# Editing a minibinder against a cyanobacterial phosphopantetheine-protein transferase

The starting design is a three-helix minibinder of 69 residues, modelled against a phosphopantetheine-protein transferase from Cyanophyceae.

Target: MLEQSILWGLPPAELVLSNDDVHVWCAVLDQPAGRVEQLAQTLSDDEKARSDRFYFEQHKKRFIVARGYLRTILSRYLNIAPNLVNFSYGSQGKPALAEDLAVSKLQFNVSHSQDLALYGVTRDRAVGIDIEYIRPMADAEQLAERFFAAKEAEILRSLSEHQKQQAFFNCWTRKEAYVKACGAGLSQPLNQFEVSLIPGEPAKLLSIAGSKEAAANWQLQDLKAVDGYAGAIALSGKDGQINCWQWLE

Starting design: MKIPVSELSEDELIAIILKEFGDRNFTELQAVLIVLKVRKRFKERGESYNVDQFKVEAGKIVDEESFNF

The two are predicted to dock like this:
């Protein structure tokens, strides 16, 4: 088990989410059995049924914790009990709050890798979030040639093997964050927009279908919760003020 | 289904994933990564496999990954 410190601080006592605010939460998913049991009690019947279909107990527990924390986090913004949070799944887009909660205009997105989950929460602003543990990818160049924009693949080929690994996951998480924010899934080919990927350089959405102007209507930012991960958030609009905290409750 | 995987192209395996798990709204890259991981797991076991075994292993990977929580 890797011992890694979460780089983000603790939240303020009062949470205020205006249309300009973007809140990002980092939570640890491997939790004691008592906490898993508590969080399981917040889940809806369909989520409990989903949890029972996991092949492995470790992944079942991570699902329970991830969904329980999602409910608990959203409940703080909605001022209702976590078990009363309702979701809608009725489109090809990401899940959203159900219609009875739609007046809140809360939007969210979740990603996890290993033991770590990130939650993005916004008001009336599209949000997509992605995190990946950085690891060896024997096929990185071939995958980039196949799926990424030509310029991204060329940059990746030019990098040292060590930089190439990080650059691959930079590109992947930044592209996935954007696609998730759009809600398009498979209808958004990854080679039709360009992101920055060189390690050490800021995350940026460079173009959408060749248009720098279209890209300028989006924010793209690295999320660096724990060393050894690549993480990214994509947001519609230009003026989101991003705050990142640990979720410890 | 008893059809051997050796009779199916990568694109056909991707199509199986998209049909079987379509409610997850995978990107094409995510679908390809699932195919590659299944191949790796069976290669490491020294095993050939059929479409039904492919679907089961893919389902395990889908549940293990954070794709479209």
């Amino acid at each position: 088990m890797l011992e890694q410190s979460i780089l983000w601080g603790l939240p303020p006592a009062e949470l205020v989410l205006s249309n300009d605010d973007v809140h990002v939460w980092c939570a640890v998913l491997d939790q004691p059995a008592g906490r898993v049991e508590q969080l399981a009690q917040t889940l809806s019947d369909d989520e409990k049924a989903r949890s029972d279909r996991f092949y492995f107990e470790q992944h079942k527990k991570r699902f329970i914790v991830a969904r329980g924390y999602l409910r608990t986090i959203l409940s703080r913004y909605l001022n209702i009990a976590p078990n009363l949070v309702n979701f809608s799944y009725g489109s090809q887009g990401k899940p959203a709050l159900a219609e009875d909660l739609a007046v809140s205009k809360l939007q969210f997105n979740v990603s996890h890798s290993q033991d770590l989950a990130l939650y993005g929460v916004t008001r009336d602003r599209a949000v997509g979030i992605d995190i990946e543990y950085i690891r060896p990818m024997a096929d990185a160049e071939q995958l980039a040639e196949r799926f990424f924009a030509a310029k991204e693949a060329e940059i990746l080929r030019s990098l040292s093997e060590h930089q190439k690994q990080q650059a691959f996951f930079n590109c992947w998480t930044r592209k996935e964050a954007y696609v998730k924010a759009c809600g398009a899934g498979l209808s958004q080919p990854l080679n039709q927009f360009e992101v920055s990927l060189i390690p050490g350089e800021p995350a940026k959405l460079l173009s959408i279908a060749g248009s720098k102007e279209a890209a300028a209507n989006w924010q793209l930012q690295d999320l660096k919760a724990v060393d050894g991960y690549a993480g990214a958030i994509a947001l519609s609009g230009k003026d989101g003020q991003i705050n990142c905290w640990q979720w410890l409750e | 289904m008893k059809i051997p995987v050796s009779e199916l192209s990568e694109d056909e395996l991707i199509a199986i994933i998209l049909k079987e798990f379509g409610d997850r709204n995978f990107t094409e890259l995510q679908a390809v990564l699932i195919v590659l991981k299944v191949r790796k797991r069976f290669k490491e076991r020294g095993e050939s496999y059929n479409v039904d075994q492919f679907k089961v292993e893919a389902g395990k990977i889908v549940d293990e990954e954070s794709f479209n929580f």

The binder's second helix rests Leu29, Val32 and Leu33 on a largely hydrophobic target surface that includes Met137, Phe147, Phe148 and Trp172. Its third helix runs along the target's Phe54, Tyr55, Phe56 and His59, and its tail reaches the target's His112. From the first helix, Glu10 forms a salt bridge with the target's Arg146.

Every structure and every effect on binding here comes from computation, not experiment. Each trial edits the template, meaning the best design so far. Edited residues are always the binder's, and the partners they touch are the target's.

## Trial 1: Glu28 to Met

Glu28, in the second helix, lies against the target's Phe147. Methionine here leaves predicted affinity about the same, and the template stays. Met28 leans on Leu186 instead, while the binder's Leu29 loses Leu190, so the new hydrophobic contact may simply offset those given up.

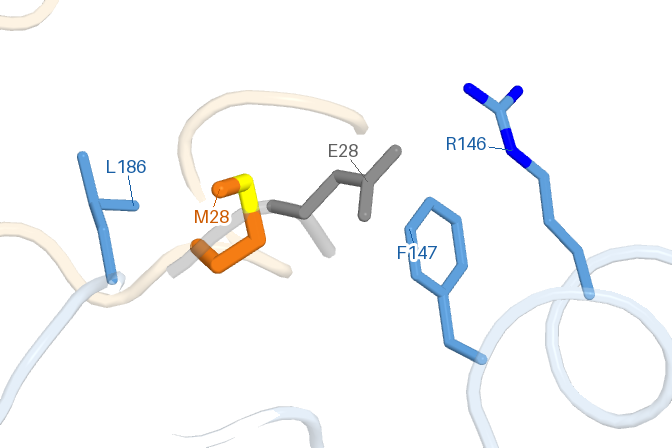
Glu28 to Met near the target's Arg146, Phe147 and Leu186, with the old side chain gray, the new one orange and target residues blue. In every panel, a dashed line is a polar contact in that particular model; a bond that most other predictions lack is treated as absent in the text.

## Trial 2: Asp63 to Trp

Asp63, in the third helix, touches the target's Phe54. The tryptophan form is predicted to grip far less tightly and is dropped. It cannot be placed reliably, so there are no contacts to read. A large, rigid ring may not fit here, despite the aromatic neighbours.

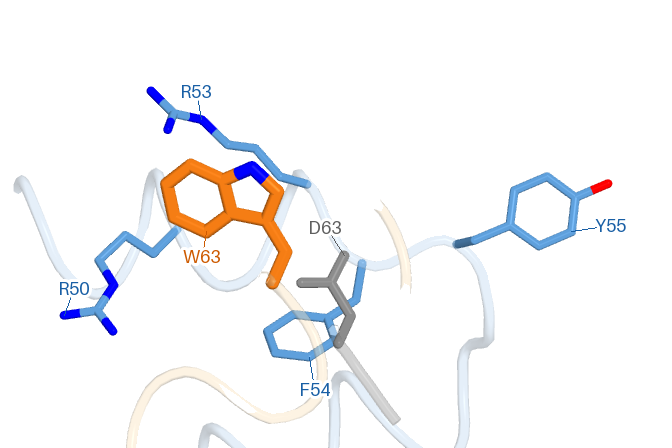
Asp63 to Trp beside the target's Arg50, Arg53, Phe54 and Tyr55.

## Trial 3: Leu33 to Val

Leu33, in the second helix, sits against the target's Met137 and Trp172. With valine, computed binding holds steady, and the template keeps leucine. Val33 retains both partners and adds Leu143, while the backbone of the binder's Phe69 gains a hydrogen bond to Arg50. A smaller hydrophobic group apparently covers this patch adequately.

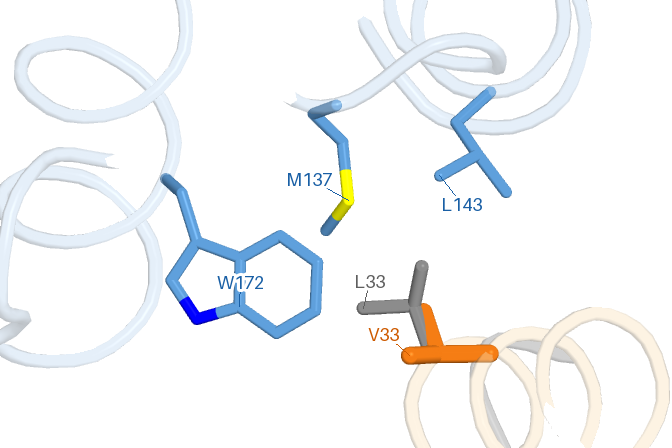
Leu33 to Val among the target's Met137, Leu143 and Trp172.

## Trial 4: Phe26 to Val, Gly59 to Phe, Glu64 to Val, Glu65 to Tyr

Phe26, in the loop after the first helix, grazes the target's Gly185 and Leu186. In the third helix, Gly59 brushes Tyr55, Glu64 rests on Phe56 and His59, and Glu65 just reaches His112. With these edits the complex is expected to be less stable, so they are discarded. No dependable arrangement emerges, leaving the cause unresolved.

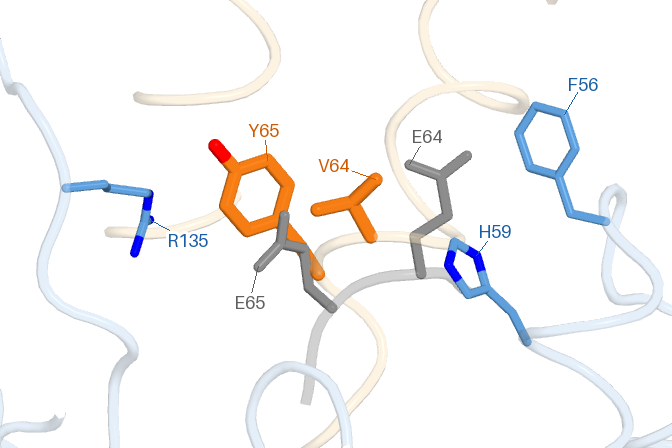
Glu64 to Val and Glu65 to Tyr near the target's Phe56, His59 and Arg135.

## Trial 5: Phe26 to Tyr, Glu64 to Lys, Glu65 to Ser, Phe67 to Trp

Phe26, Glu64 and Glu65 start with the contacts just described, and Phe67, in the tail, lies on the target's Trp172. Swapping in this set leaves a weaker predicted binder, which is set aside. Its placement is again uncertain. Charge reversal at 64 or extra bulk at 67 could contribute, but neither is tested alone.

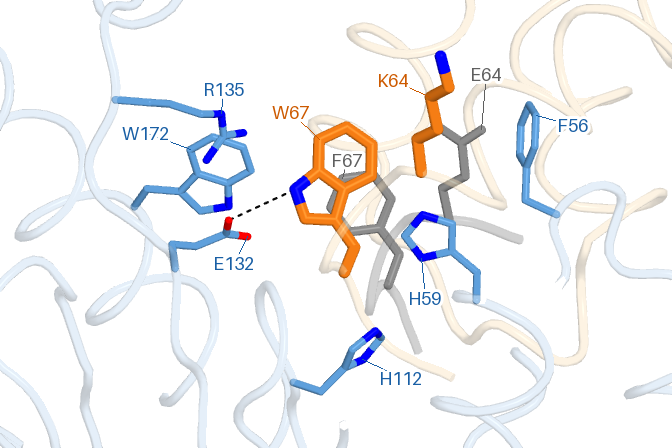
Phe67 to Trp and Glu64 to Lys, with the target's Phe56, His59, His112 and Trp172.

## Trial 6: Glu10 to Lys, Leu36 to Asn, Asp63 to Glu, Glu64 to Ile

Glu10 pairs with the target's Arg146, and Leu36, in the second helix, skims Asp139 and Leu143. Asp63 touches Phe54, and Glu64 touches Phe56 and His59. These changes sharply decrease predicted affinity and are rejected. The model finds no trustworthy binding position. Lysine at 10 would replace attraction to Arg146 with repulsion, a plausible but unisolated cause.

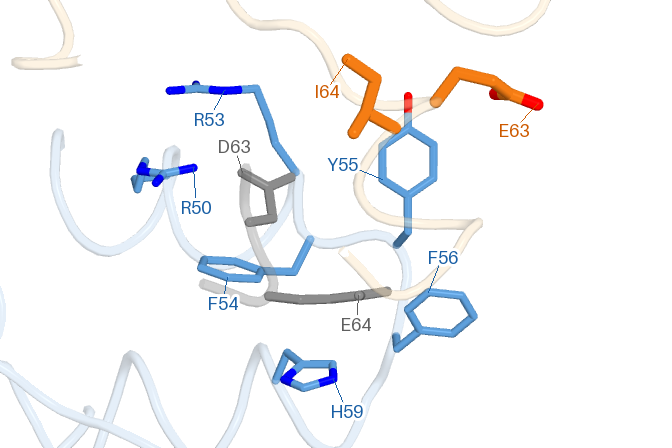
Asp63 to Glu and Glu64 to Ile, overlaid on the template's pose beside the target's Phe54, Tyr55, Phe56 and His59.

## Trial 7: Asn25 to Tyr, Gly59 to Trp

Asn25, in the loop after the first helix, lightly touches the target's Gln92 and the stretch from Ala184 to Leu186. Gly59 brushes Tyr55. This form is modelled to grip about as tightly, and the template is unchanged. Tyr25 only grazes Gln92, while Trp59 settles against Arg53. Both sites seem to have room for a ring, with little net benefit.

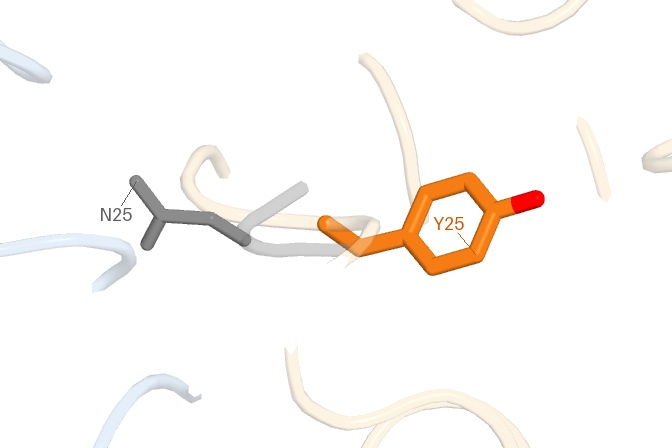
Asn25 to Tyr, with the old binder overlaid on the new pose and no target residue close enough to draw.

## Trial 8: Leu36 to Lys, Asp63 to Glu

Leu36 sits at the edge of the target's Asp139 and Leu143, and Asp63 contacts Phe54. Predicted binding improves, and this design becomes the template.

Lys36 remains peripheral. Glu63 now lies against Phe54, Tyr55 and His59 and hydrogen-bonds to the backbone of Tyr55 and Phe56, while its own backbone bonds to His59. The binder's Val32 also gains Arg146. Glutamate's extra methylene probably brings its carboxylate within reach of the loop's backbone amides, though the two edits are not separated. The same glutamate appeared in trial 6, where its companions may have masked any benefit.

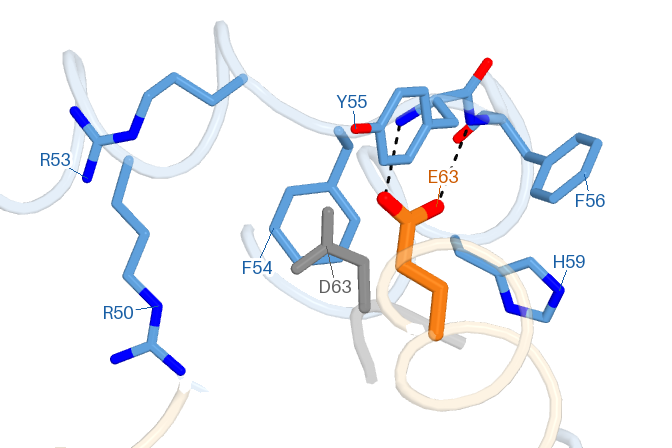
Asp63 to Glu with the target's Phe54, Tyr55, Phe56 and His59.

## Trial 9: Glu64 to Asp

In the new template, Glu64 rests on the target's Phe56. With aspartate, the complex is expected to be less stable, so glutamate stays. Asp64 contacts His59 instead, and the binder's Val56 loses Tyr55. New hydrogen bonds from the binder's Asn68 to Ser111 and His112 do not compensate. Since the charge is unchanged, glutamate's reach toward Phe56 probably matters.

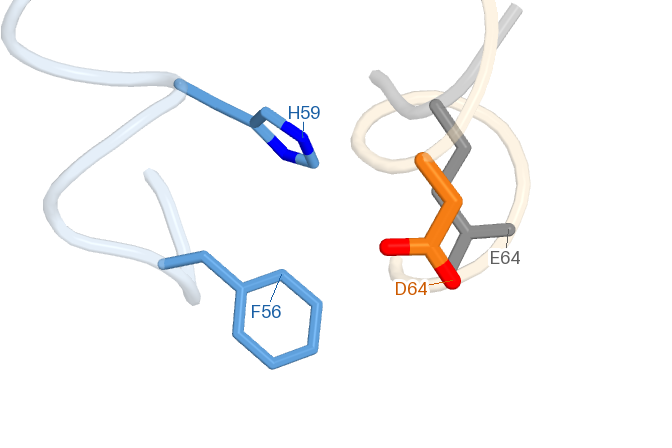
Glu64 to Asp beside the target's Phe56 and His59.

## Trial 10: Gly22 to Asn, Arg24 to Ile, Glu65 to Lys, Phe69 to Met

In the first helix, Gly22 grazes the target's Gln92, and Arg24 sits near the like-charged Arg50. Glu65 lies near Glu132 and forms a salt bridge with Arg135. The terminal Phe69 touches Phe54 and His112. These swaps yield a weaker predicted binder and are not kept.

Asn22 finds no lasting partner, Ile24 brushes Gln92, and Met69 contacts the target's Phe63, Ala66 and His112. Lys65 loses the salt bridge, while the binder's Leu33 leaves Met137 and its Glu64 leaves Phe56. These losses may outweigh the relief of repulsion and the contacts gained.

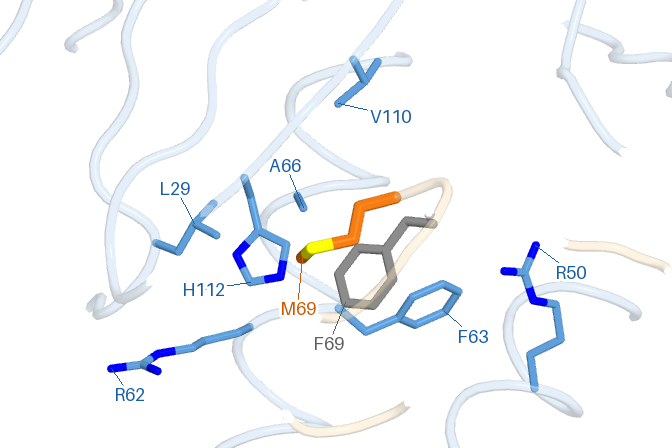
Phe69 to Met near the target's Phe63, Ala66, Val110 and His112.

## Trial 11: Phe69 to Asp

Phe69 ends the tail against the target's Phe54 and His112. Aspartate here increases predicted affinity and enters the template. Asp69 keeps only His112, so the contacts do not explain the gain. An acid might suit the nearby Arg50, but no salt bridge appears.

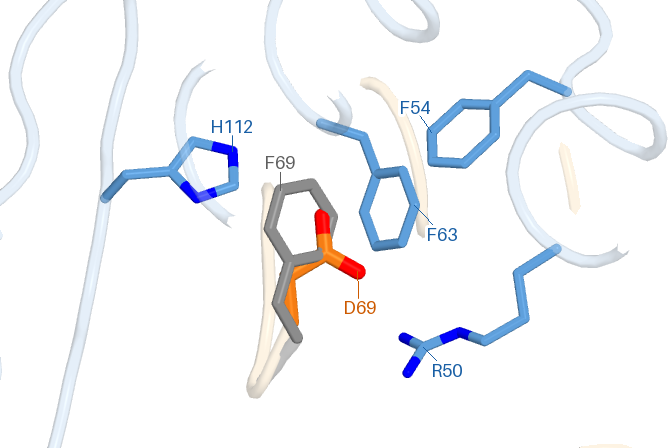
Phe69 to Asp with the target's Arg50, Phe54, Phe63 and His112.

## Trial 12: Glu10 to Tyr, Asn25 to Tyr, Val32 to Met, Lys60 to Tyr

Glu10 pairs with the target's Arg146, and Asn25 now hydrogen-bonds to the backbone of Gln92. Val32, in the second helix, touches Phe147, and Lys60, in the third, spans Tyr55 and Phe56. This form is predicted to grip less tightly and is dropped.

The binder shifts. Tyr25 gains backbone partners at Val179 and Lys180, and Met32 keeps Phe147. Tyr10 loses Arg146, which the binder's Asp11 picks up. Tyr60 loses Phe56, and the binder's Val56 and Glu63 both leave Tyr55. Loosening the hold on that aromatic loop may cost more than Tyr25 adds.

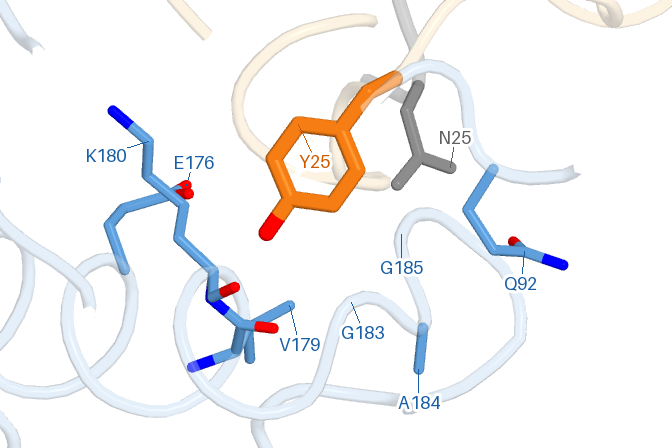
Asn25 to Tyr among the target's Gln92, Val179, Lys180, Gly183 and Gly185.

## Trial 13: Arg24 to Tyr, Asn25 to Gln, Gly59 to Gln, Asn68 to Tyr

Arg24 lies near the target's positive Arg50, Asn25 bonds to Gln92, and Gly59 brushes Tyr55. Asn68, in the tail, only grazes Lys180. Computed binding improves, and all four edits join the template.

Tyr24 lies against Arg53, which also pairs with the binder's Asp23. Gln25 hydrogen-bonds to the backbone of Gly93 and Lys94, and Gln59 rests on Tyr55. Tyr68 nestles among the target's Phe54, His59, Phe63 and His112, hydrogen-bonding to both histidines. Removing repulsion and filling an aromatic pocket are both plausible contributions, but no edit can be credited alone.

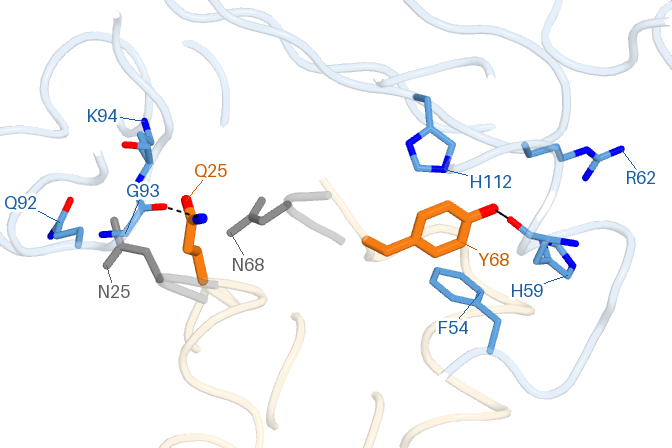
Asn25 to Gln and Asn68 to Tyr with the target's Phe54, His59, Gly93, Lys94 and His112.

## Trial 14: Glu28 to Asp, Glu64 to Met, Glu65 to Gln, Ser66 to Ala

Glu28 touches the target's Phe147, Glu64 touches Phe56, and Glu65 pairs with Arg135. Ser66, in the tail, contacts His112 and Ser113 and bonds to the backbone of Gln114. With these edits the complex is expected to be much less stable, and they are rejected.

Met64 keeps Phe56, but Asp28 and Gln65 only skim their partners, and Ala66 has none. The binder also loses its Arg53 contacts and the one between its Leu33 and Met137. Losing several polar anchors together probably contributes.

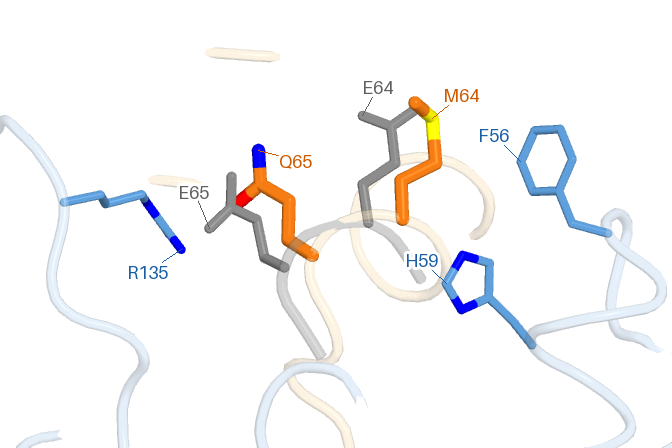
Glu64 to Met and Glu65 to Gln near the target's Phe56, His59 and Arg135.

## Trial 15: Leu33 to Gly

Leu33 now covers the target's Met137, Leu143 and Trp172. Glycine leaves a far weaker predicted binder, so leucine stays. Gly33 makes no persistent contact, and the binder's Val32 loses Arg146. Valine was tolerated earlier, which suggests that this patch needs some hydrophobic side chain. Glycine may also destabilize the helix.

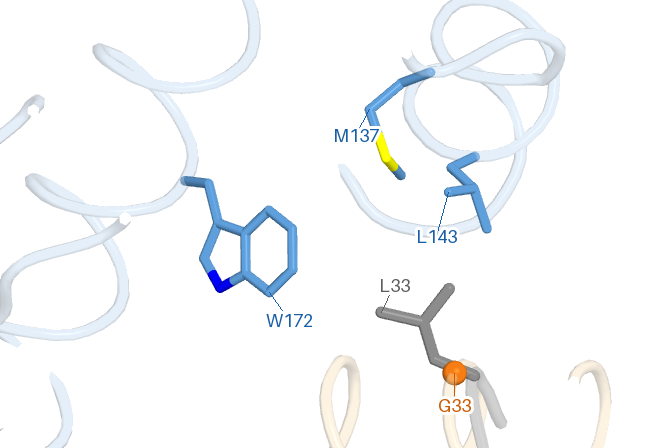
Leu33 to Gly beside the target's Met137, Leu143 and Trp172.

## Trial 16: Gln30 to Lys, Ala31 to Leu

In the second helix, Gln30 grazes the target's Trp172, and Ala31 has no regular partner. The pair hardly alters predicted affinity and is not adopted. Lys30 forms a salt bridge with Asp130 and touches Trp172 and Glu176, while Leu31 reaches Leu186. The contacts leave the flat result unexplained, although stripping water from charged groups can offset a salt bridge.

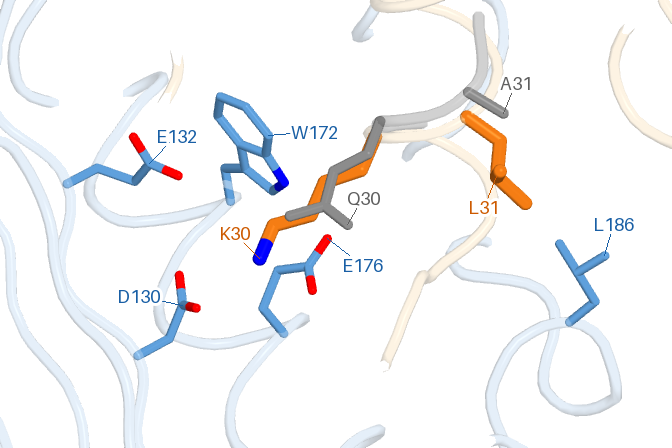
Gln30 to Lys and Ala31 to Leu with the target's Asp130, Trp172, Glu176 and Leu186.

## Trial 17: Leu29 to Phe, Lys37 to Glu

Leu29 sits among the target's Leu143, Phe147, Phe148 and Trp172. Lys37, further along the second helix, has no consistent partner. This form is modelled to grip less tightly and is discarded. Phe29 keeps its partners and adds Leu190, but the binder's Leu33 loses Met137, and Glu37 remains unengaged. The larger ring may nudge the helix out of place, though the charge reversal could also matter.

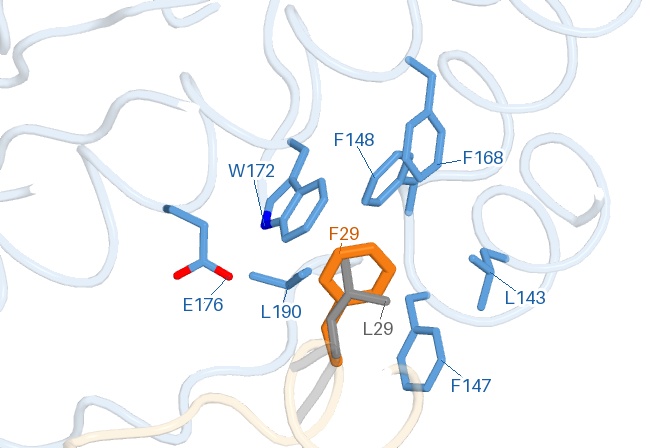
Leu29 to Phe among the target's Leu143, Phe147, Phe148, Trp172 and Leu190.

## The final design

The best design is the template from trial 13. It carries Arg24 to Tyr, Asn25 to Gln, Leu36 to Lys, Gly59 to Gln, Asp63 to Glu, Asn68 to Tyr and Phe69 to Asp. Its interface is modelled with confidence, and its predicted binding is far better than the starting design's.

Final design: MKIPVSELSEDELIAIILKEFGDYQFTELQAVLIVKKVRKRFKERGESYNVDQFKVEAQKIVEEESFYD

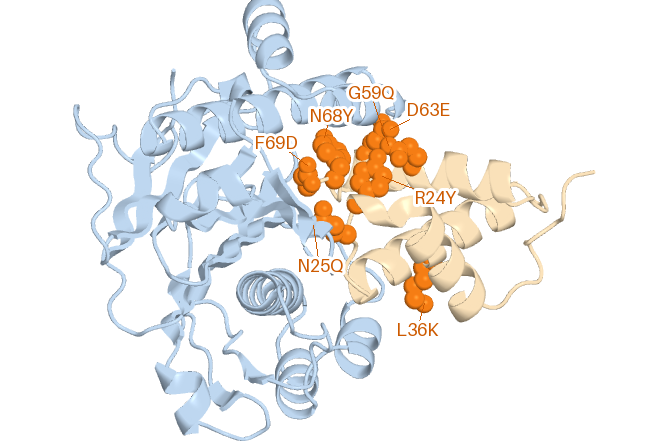
The whole final complex, with the target pale blue, the binder pale orange and side chains that differ from the start as orange spheres.

## What this target wants from a binder

The predictions favor medium-sized aliphatic side chains on the target's patch of Met137, Leu143, Phe147, Phe148 and Trp172. Leucine serves at binder position 29, and leucine or valine at 33.

Along the target's Phe54 to His59, they favor glutamate at binder position 63 to reach the loop backbone, with Lys60 and Glu64 lying against the aromatic rings. In the tail, they favor aspartate over phenylalanine at 69. Tyrosine at 68 and 24 and glutamine at 25 and 59 are supported as a group. The best design also keeps the binder's Ser66 hydrogen bond and acids at 10, 23 and 65, facing the target's Arg146, Arg53 and Arg135.

The predictions argue against glycine at 33, tryptophan at 63 and aspartate at 64. Less directly, they discourage positive charge beside the target's arginines, and added contacts that come at the expense of the hydrophobic patch or the aromatic loop.